# Minibinder design against the TY-Chap N-terminal domain-containing protein of Arachnia propionica

Target sequence: MTGWREFDPALTQVLVELPDEAVLVVSGRGRLVQFLRGGDRMAVEVSNDSPGDEPRLRDRQWRLADEWAGLWRRDFPRPAGQREAAVIVAETGHVLRNVWGWTGLDGFRYESWVEITRKVFGFFPRSEERRIRWPGLGLPERLHPDRMDE

Starting minibinder, 68 residues: MSEEEKFAEVEKKLLRIYVYRSYVGGDPEEAVRKIVAESGLDPDSPIAQEMVEHFKAKKERAKEIYKE

Here is the predicted structure of the unmutated complex.
Amino acid sequence: MTGWREFDPALTQVLVELPDEAVLVVSGRGRLVQFLRGGDRMAVEVSNDSPGDEPRLRDRQWRLADEWAGLWRRDFPRPAGQREAAVIVAETGHVLRNVWGWTGLDGFRYESWVEITRKVFGFFPRSEERRIRWPGLGLPERLHPDRMDE
Amino acid sequence: MSEEEKFAEVEKKLLRIYVYRSYVGGDPEEAVRKIVAESGLDPDSPIAQEMVEHFKAKKERAKEIYKE
Repeated sequence: MTGWREFDPALTQVLVELPDEAVLVVSGRGRLVQFLRGGDRMAVEVSNDSPGDEPRLRDRQWRLADEWAGLWRRDFPRPAGQREAAVIVAETGHVLRNVWGWTGLDGFRYESWVEITRKVFGFFPRSEERRIRWPGLGLPERLHPDRMDE
Repeated sequence: MSEEEKFAEVEKKLLRIYVYRSYVGGDPEEAVRKIVAESGLDPDSPIAQEMVEHFKAKKERAKEIYKE
């Protein structure tokens, strides 16, 4: 069982190393947080299925990115190193521990991939997802059969 | 931006949110049509219908992946 003391530094390191155009999703218990690295930004999105939690998310500068999607978003500068990534981890941890009220990480899994644009099936171009593994994160991987191994 | 490039951007948006929608449910056709229309594209076009079928299949597979 991974505790917060082990998880926070591990996630910090993953966010430092996350490649451009990569995604990390941590999900379980019907909720998720996802980290999207693109260009000079890192976007973080957290799920919310409780209207009572919306003020707490707003107080911490999360904004509803798309009402029908139910995802709340913050944008951060791309973390250049550990200190910047730790800020993102701390703000995400506030949602997990203080907004959602979670005492541990049981039931969480991770998945991570890079979006790679490929020429098309049918009429529209499709991206492919190349799997990234993070054994240091201390969570089991959620295996997604549509993702390619490196 | 070409129509093909616009549809590629629509797919990226949908890929970002389909994981969460697999937890809370929702109609993949509705989601695809909404985002296609918001992007200035025809939600009744053959390309949009192919995209609908693509994301319906992804959601069916996602039920097994995210049921834990």

All structures and outcomes below were computed, and none was confirmed by experiment.

## Step 1: p.His54Tyr

The swap p.His54Tyr, in the binder's third helix, was predicted to be harmless. Histidine had rested against target Phe124 and Arg126, and tyrosine did the same, suggesting that either ring could cover this patch. Binder Arg21 also picked up a contact with target Ala69, but without an overall gain the starting sequence remained the working design.

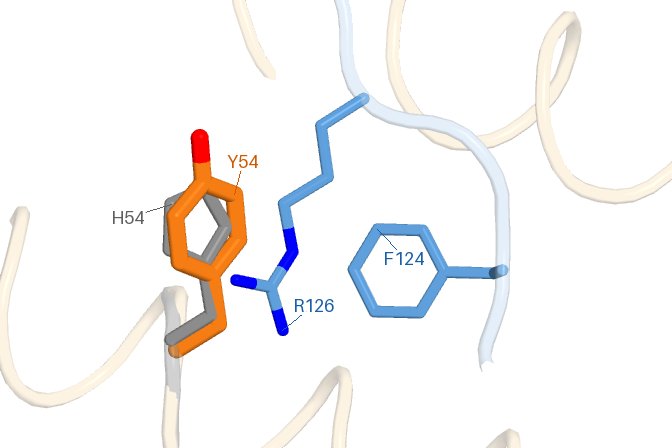
The p.His54Tyr swap beside target Phe124 and Arg126, with the old side chain in gray, the new one in orange and target residues in blue. The close-ups each come from a single predicted structure, whose polar contacts are dashed; a bond that most other predictions lack is treated as absent in the text.

## Step 2: p.Ile17Met/p.Tyr23Met

Two swaps in the first helix, p.Ile17Met/p.Tyr23Met, together made little difference in silico and were not kept. Binder Ile17 had lain against target Trp68, Ala69 and Leu71, whereas methionine reached Asp66 instead. At binder position 23, methionine stayed against target Ser27 and Leu32 but lost tyrosine's contact with Gly30 and its hydrogen bonds to Ser27 and Arg142. The contacts did not explain why these losses cost so little.

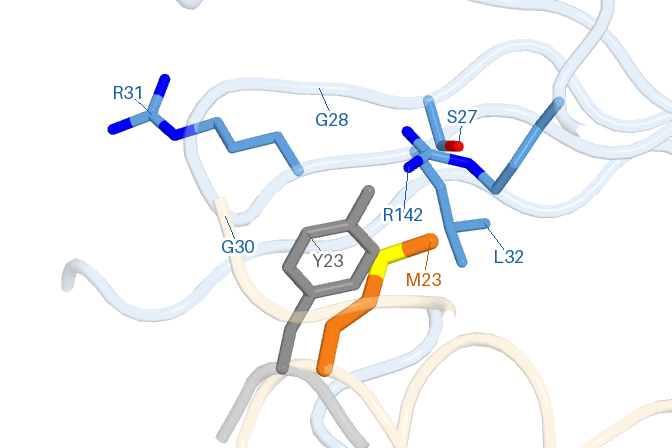
The p.Tyr23Met swap among target Ser27, Gly30, Leu32 and Arg142.

## Step 3: p.Lys13Arg/p.Arg16Gln

The calculation favored p.Lys13Arg/p.Arg16Gln, both in the first helix, and the pair entered the working design. Binder Lys13 had no consistent partner, but arginine formed a salt bridge with target Glu45, despite lying near the positive Arg73. Binder Gln16 retained the backbone hydrogen bond to target Gln34 and the contact with Leu36. Elsewhere, binder Tyr18 settled against target His144, while binder Val19 left target Leu32.

Arginine's long reach and broad charged group made the new bridge a plausible source of the gain, although neither swap was tried alone.

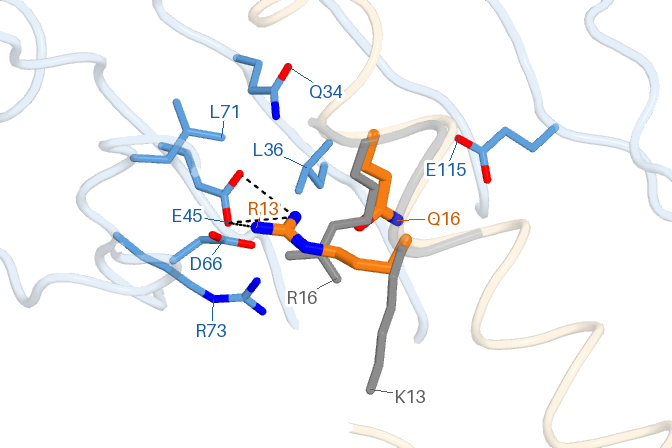
The p.Lys13Arg/p.Arg16Gln swaps with target Gln34, Leu36, Glu45 and Arg73.

## Step 4: p.Ile47Lys

In the third helix, p.Ile47Lys was expected to hurt and was dropped. Isoleucine had nestled against target Phe123 and Phe124, while lysine only grazed Phe124. Binder Glu11 also lost Phe124, and binder Tyr18 lost target His144, though binder Lys12 gained target Glu115. A branched hydrocarbon probably suited these exposed aromatic rings better than a flexible, charged chain.

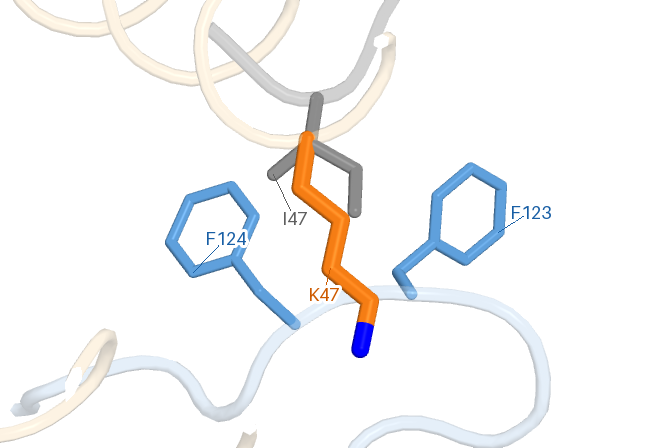
The p.Ile47Lys swap next to target Phe123 and Phe124.

## Step 5: p.Lys12Asn

The first-helix swap p.Lys12Asn underperformed in silico and was set aside. In the working design, binder Lys12 formed a salt bridge with target Glu21. With asparagine, the complex could not be modelled reliably, so its contacts were unknown. A shorter, neutral side chain could not have supplied that bridge, which offered a tentative explanation.

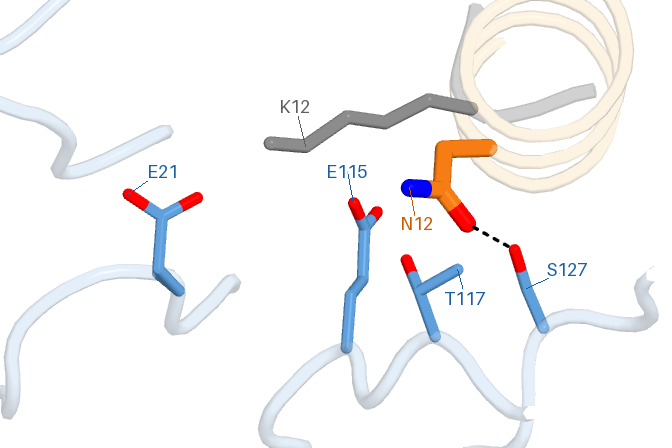
The p.Lys12Asn swap with target Glu21, Glu115, Thr117 and Ser127.

## Step 6: p.Ile17Phe

Placing a ring in the first helix with p.Ile17Phe was predicted to be harmful, and isoleucine stayed. Phenylalanine kept the contacts with target Trp68 and Leu71 and added Asp66 and Ala69. However, binder Glu11 lost target Phe124, and binder Val65 was not yet present: Ile65 held that position and lost its backbone hydrogen bond to target Arg142. The rigid ring may have shifted the binder at the expense of distant contacts, something the flexible methionine of step 2 could have avoided.

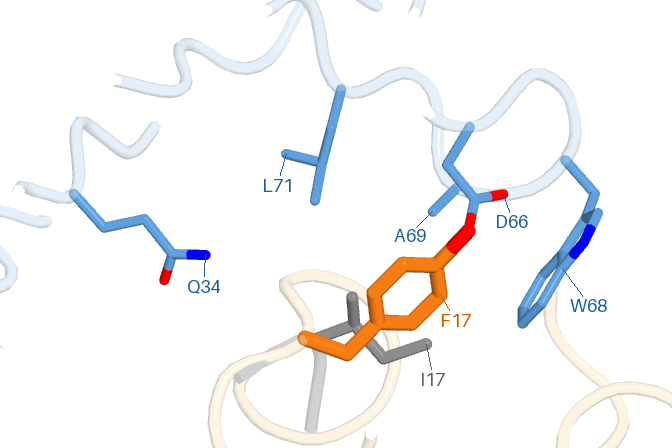
The p.Ile17Phe swap among target Asp66, Trp68, Ala69 and Leu71.

## Step 7: p.Glu68Val

At the binder's C-terminus, p.Glu68Val was disfavored by the calculation and was not adopted. Glutamate had brushed target Gly28, Arg29, Gly30 and Arg142, whereas valine found no lasting partner. Even a loosely placed negative charge may have been useful beside these arginines.

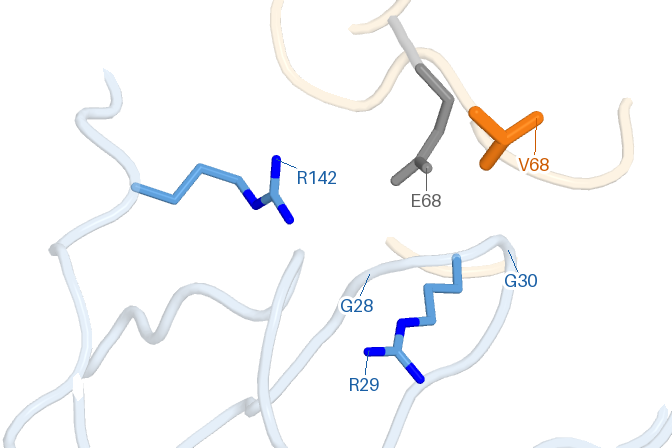
The p.Glu68Val swap near target Gly28, Arg29, Gly30 and Arg142.

## Step 8: p.Asp27Asn/p.Glu68Ala

The loop swaps p.Asp27Asn/p.Glu68Ala together underperformed in silico, leaving the working design unchanged. Binder residue 27 only skimmed target Trp68 in either form, while alanine gave up the light contacts of binder Glu68. Binder Tyr18 also lost target His144, and binder Lys34 lost its salt bridge to target Asp66. The result fitted a role for the terminal glutamate, as in step 7, but a cost from Asn27 could not be excluded.

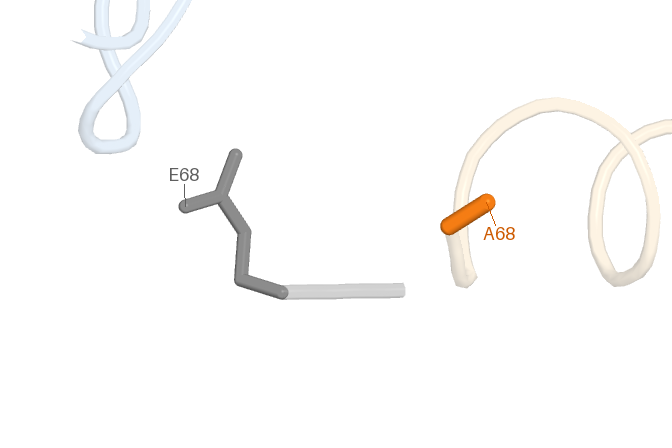
The p.Glu68Ala swap, with the earlier binder overlaid on the new pose and no target residue near enough to be drawn.

## Step 9: p.Tyr20Glu

The swap p.Tyr20Glu, in the first helix, was expected to hurt and was discarded. Tyrosine had fitted against target Leu32, Ser47, Ala69 and Leu71. The glutamate variant gave no trustworthy model of the complex. Replacing a broad ring with a carboxylate that prefers water probably suited this largely nonpolar site poorly.

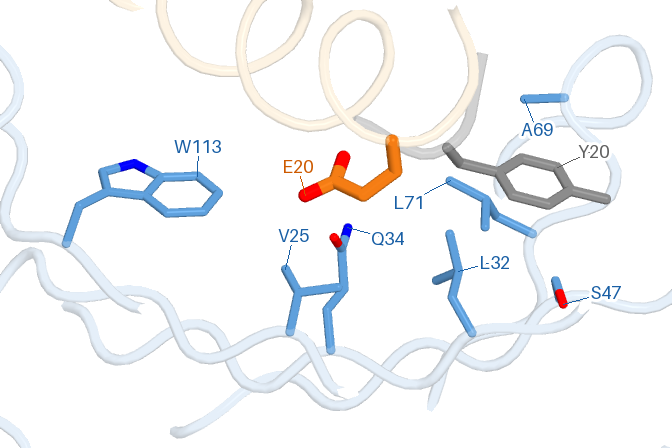
The p.Tyr20Glu swap with target Leu32, Ser47, Ala69 and Leu71.

## Step 10: p.Ile65Val

Near the end of the third helix, p.Ile65Val outperformed the working design in silico and was carried forward. Valine preserved both the backbone hydrogen bond and the close contact with target Arg142, while touching Leu143 in place of His144. Being one carbon smaller, it may have let the helix sit more comfortably against this target loop.

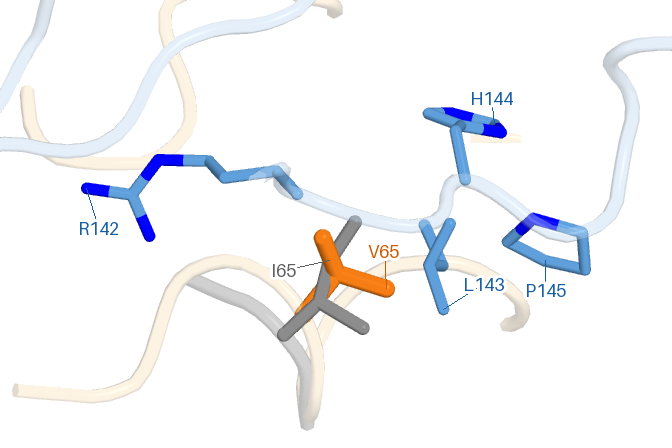
The p.Ile65Val swap along target Arg142, Leu143, His144 and Pro145.

## Step 11: p.Lys34Arg

The calculation was indifferent to p.Lys34Arg in the second helix, so lysine remained. Both side chains lay against target Trp68, but arginine lacked lysine's salt bridge to Asp66. Binder Arg21 meanwhile gained a contact with target Ala69. Covering the tryptophan with a long side chain seemed to matter more than the bridge.

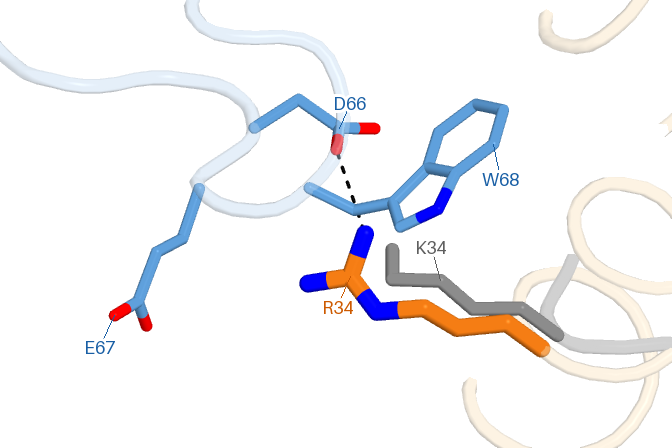
The p.Lys34Arg swap beside target Asp66, Glu67 and Trp68.

## Step 12: p.Arg61His

The third-helix swap p.Arg61His was strongly disfavored by the calculation and was rejected. Arginine had formed a salt bridge with target Asp146. Histidine still touched that aspartate and hydrogen-bonded to it, but binder Lys58 lost its contact with target His144. A short, mostly neutral ring was apparently a poor substitute for a long, positively charged side chain here.

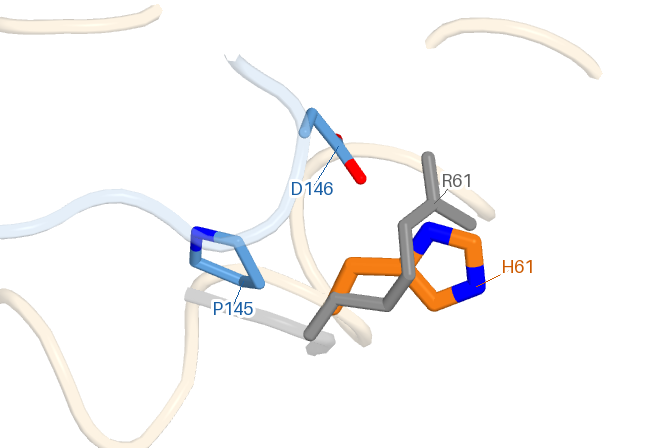
The p.Arg61His swap with target Pro145 and Asp146.

## Step 13: p.Leu15Glu/p.Tyr18Lys

Combining p.Leu15Glu/p.Tyr18Lys in the first helix was predicted to be harmful, and neither swap was retained. Binder Leu15 had lightly touched target Trp113, Glu115, Ser127 and Glu129, and glutamate brought a like charge close to Glu129. Binder Tyr18 had no consistent contact in the working design, and lysine merely grazed target Trp113. Binder Glu11 lost its hydrogen bond to the backbone of target Ser127, and binder Lys58 left target His144. Charge repulsion was a plausible cause, but the loss of the tyrosine may also have contributed.

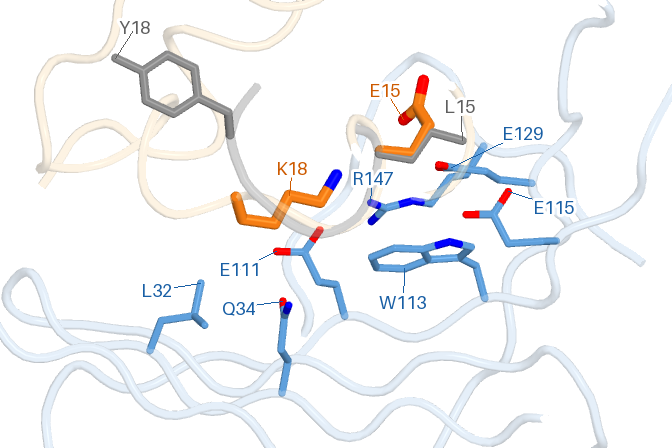
The p.Leu15Glu/p.Tyr18Lys swaps near target Trp113, Glu115 and Glu129.

## Step 14: p.Arg21Met

In the first helix, p.Arg21Met was expected to help greatly and became part of the working design. Arginine had only brushed target Ala69, and methionine had no persistent target contact, so the position's own contacts did not explain the gain.

Nearby, binder Tyr18 came to rest against target Trp113 and Glu129 and hydrogen-bonded to the latter. Binder Glu11 lost its hydrogen bond to target Ser127, and binder Lys58 lost target His144. Removing a bulky charge may have allowed the helix to seat differently and engage the tyrosine.

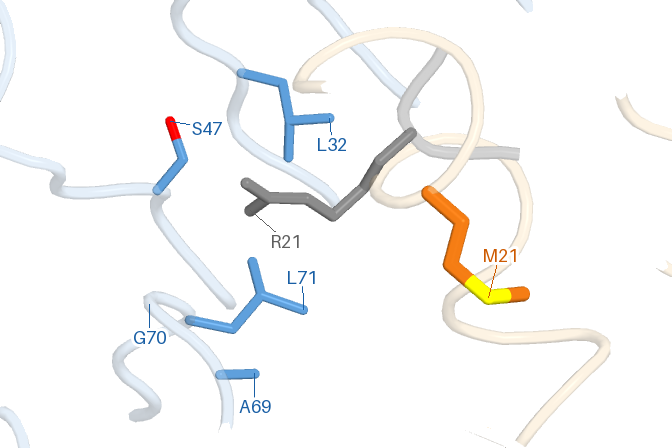
The p.Arg21Met swap with target Leu32, Ser47, Ala69, Gly70 and Leu71.

## Step 15: p.His54Tyr/p.Lys67Ser

The pair p.His54Tyr/p.Lys67Ser was predicted to be harmless but brought no gain and was left out. In the third helix, His54 had leaned on target Arg126, whereas tyrosine only skimmed Phe124 and Ser127. Residue 67, in the binder's tail, made no lasting contact in either form. Binder Lys58 regained target His144, while binder Tyr23 lost target Leu32 and a hydrogen bond to the Gly28 backbone. As in step 1, position 54 appeared to tolerate either ring.

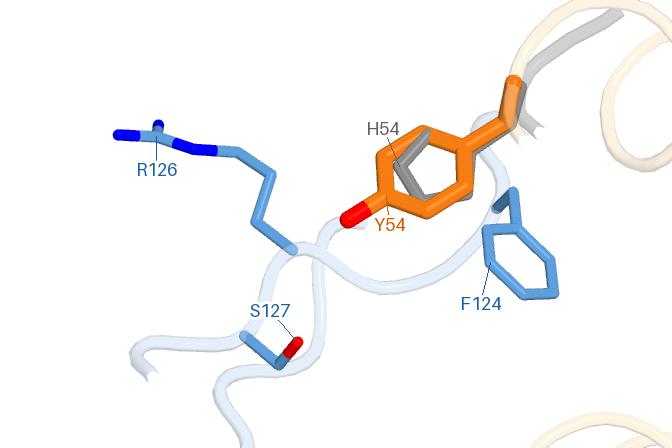
The p.His54Tyr swap near target Phe124, Arg126 and Ser127.

## Step 16: p.Tyr20Asp/p.Glu50Arg

With p.Tyr20Asp/p.Glu50Arg, the binder underperformed in silico, and both swaps were dropped. Binder Tyr20 had contacted target Leu32, Ser47, Ala69, Gly70 and Leu71 and hydrogen-bonded to the Gly70 backbone. Aspartate kept only Leu71. In the third helix, Glu50 had lain against target Phe124 and formed a salt bridge with Arg126, but arginine lost the bridge and scarcely reached the ring.

Among other shifts, binder His54 gained target Pro125 and binder Tyr23 lost target Leu32. Either swap could have been costly, although step 9 had already argued against an acid at position 20.

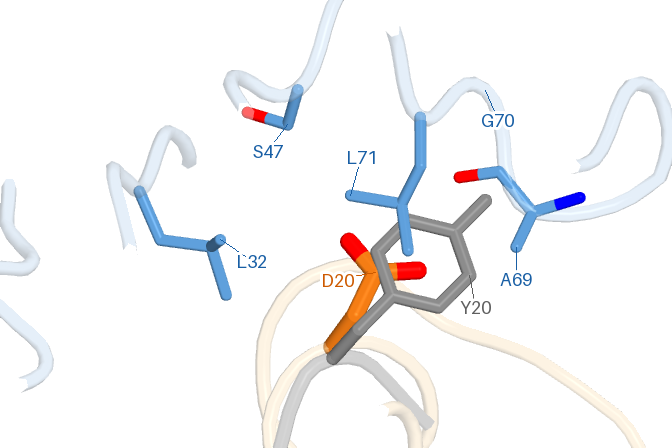
The p.Tyr20Asp swap among target Leu32, Ser47, Ala69, Gly70 and Leu71.

## Step 17: p.Lys34Arg

Tried on the updated working design, p.Lys34Arg was expected neither to help nor to hurt, and lysine was retained. Both residues rested against target Trp68, though binder Tyr23 lost target Leu32 in the variant. This second-helix position again seemed to accept either long, basic side chain.

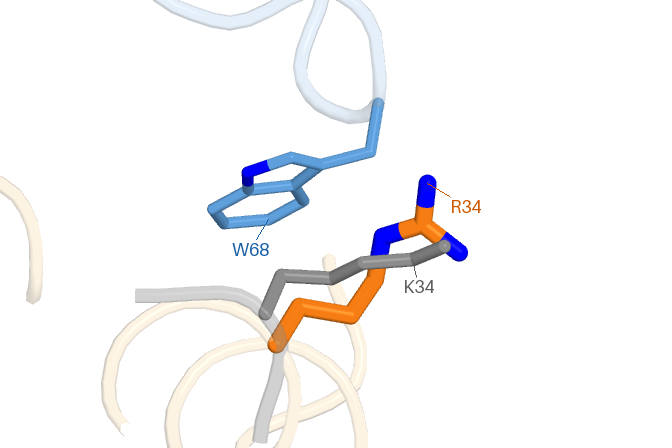
The p.Lys34Arg swap against target Trp68.

## The resulting design

The best design came from step 14 and carried p.Lys13Arg/p.Arg16Gln/p.Arg21Met/p.Ile65Val. It outperformed the starting binder in silico by a wide margin, with a confidently predicted interface.

Final sequence: MSEEEKFAEVEKRLLQIYVYMSYVGGDPEEAVRKIVAESGLDPDSPIAQEMVEHFKAKKERAKEVYKE

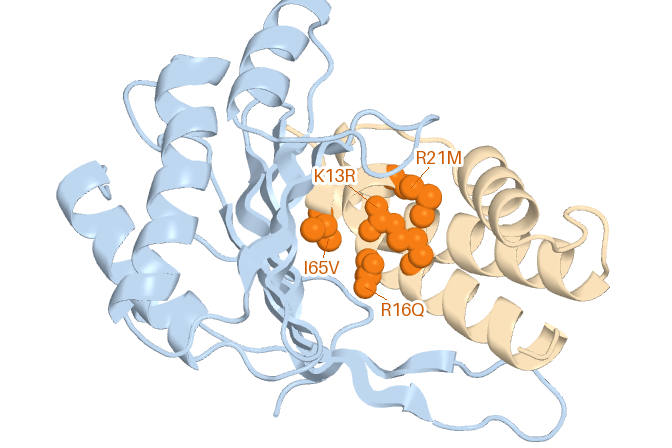
The whole final complex, with the target in pale blue, the binder in pale orange and side chains that differ from the start as orange spheres.

## What the predictions favored for this target

The binder's first helix carried much of the modelled interface. The predictions favored an aromatic residue over an acid at position 20, against target Leu32, Ala69 and Leu71, and isoleucine over phenylalanine at position 17, beside target Trp68. Binder Tyr18 engaged target Trp113 and Glu129 once uncharged methionine replaced Arg21. Binder Tyr23 lay along the target's Gly28–Gly30 turn, though methionine was tolerated there in a paired swap. In the third helix, nonpolar Ile47 was preferred to lysine near target Phe123 and Phe124, and compact Val65 suited the Arg142 loop.

Around these contacts, the predictions favored complementary charges: binder Arg61 opposite target Asp146, binder Lys12 near target Glu21, and binder Glu68 near target Arg29 and Arg142. Evidence for binder Arg13 opposite target Glu45, and binder Glu50 opposite target Arg126, came only from paired swaps. Binder position 34 accepted lysine or arginine, and position 54 histidine or tyrosine.

The changes to avoid, by these predictions, were putting charges on the nonpolar patches, adding a bulky ring at position 17, removing those charge partners (above all Arg61) and, less certainly, placing an acid at position 15 beside target Glu129.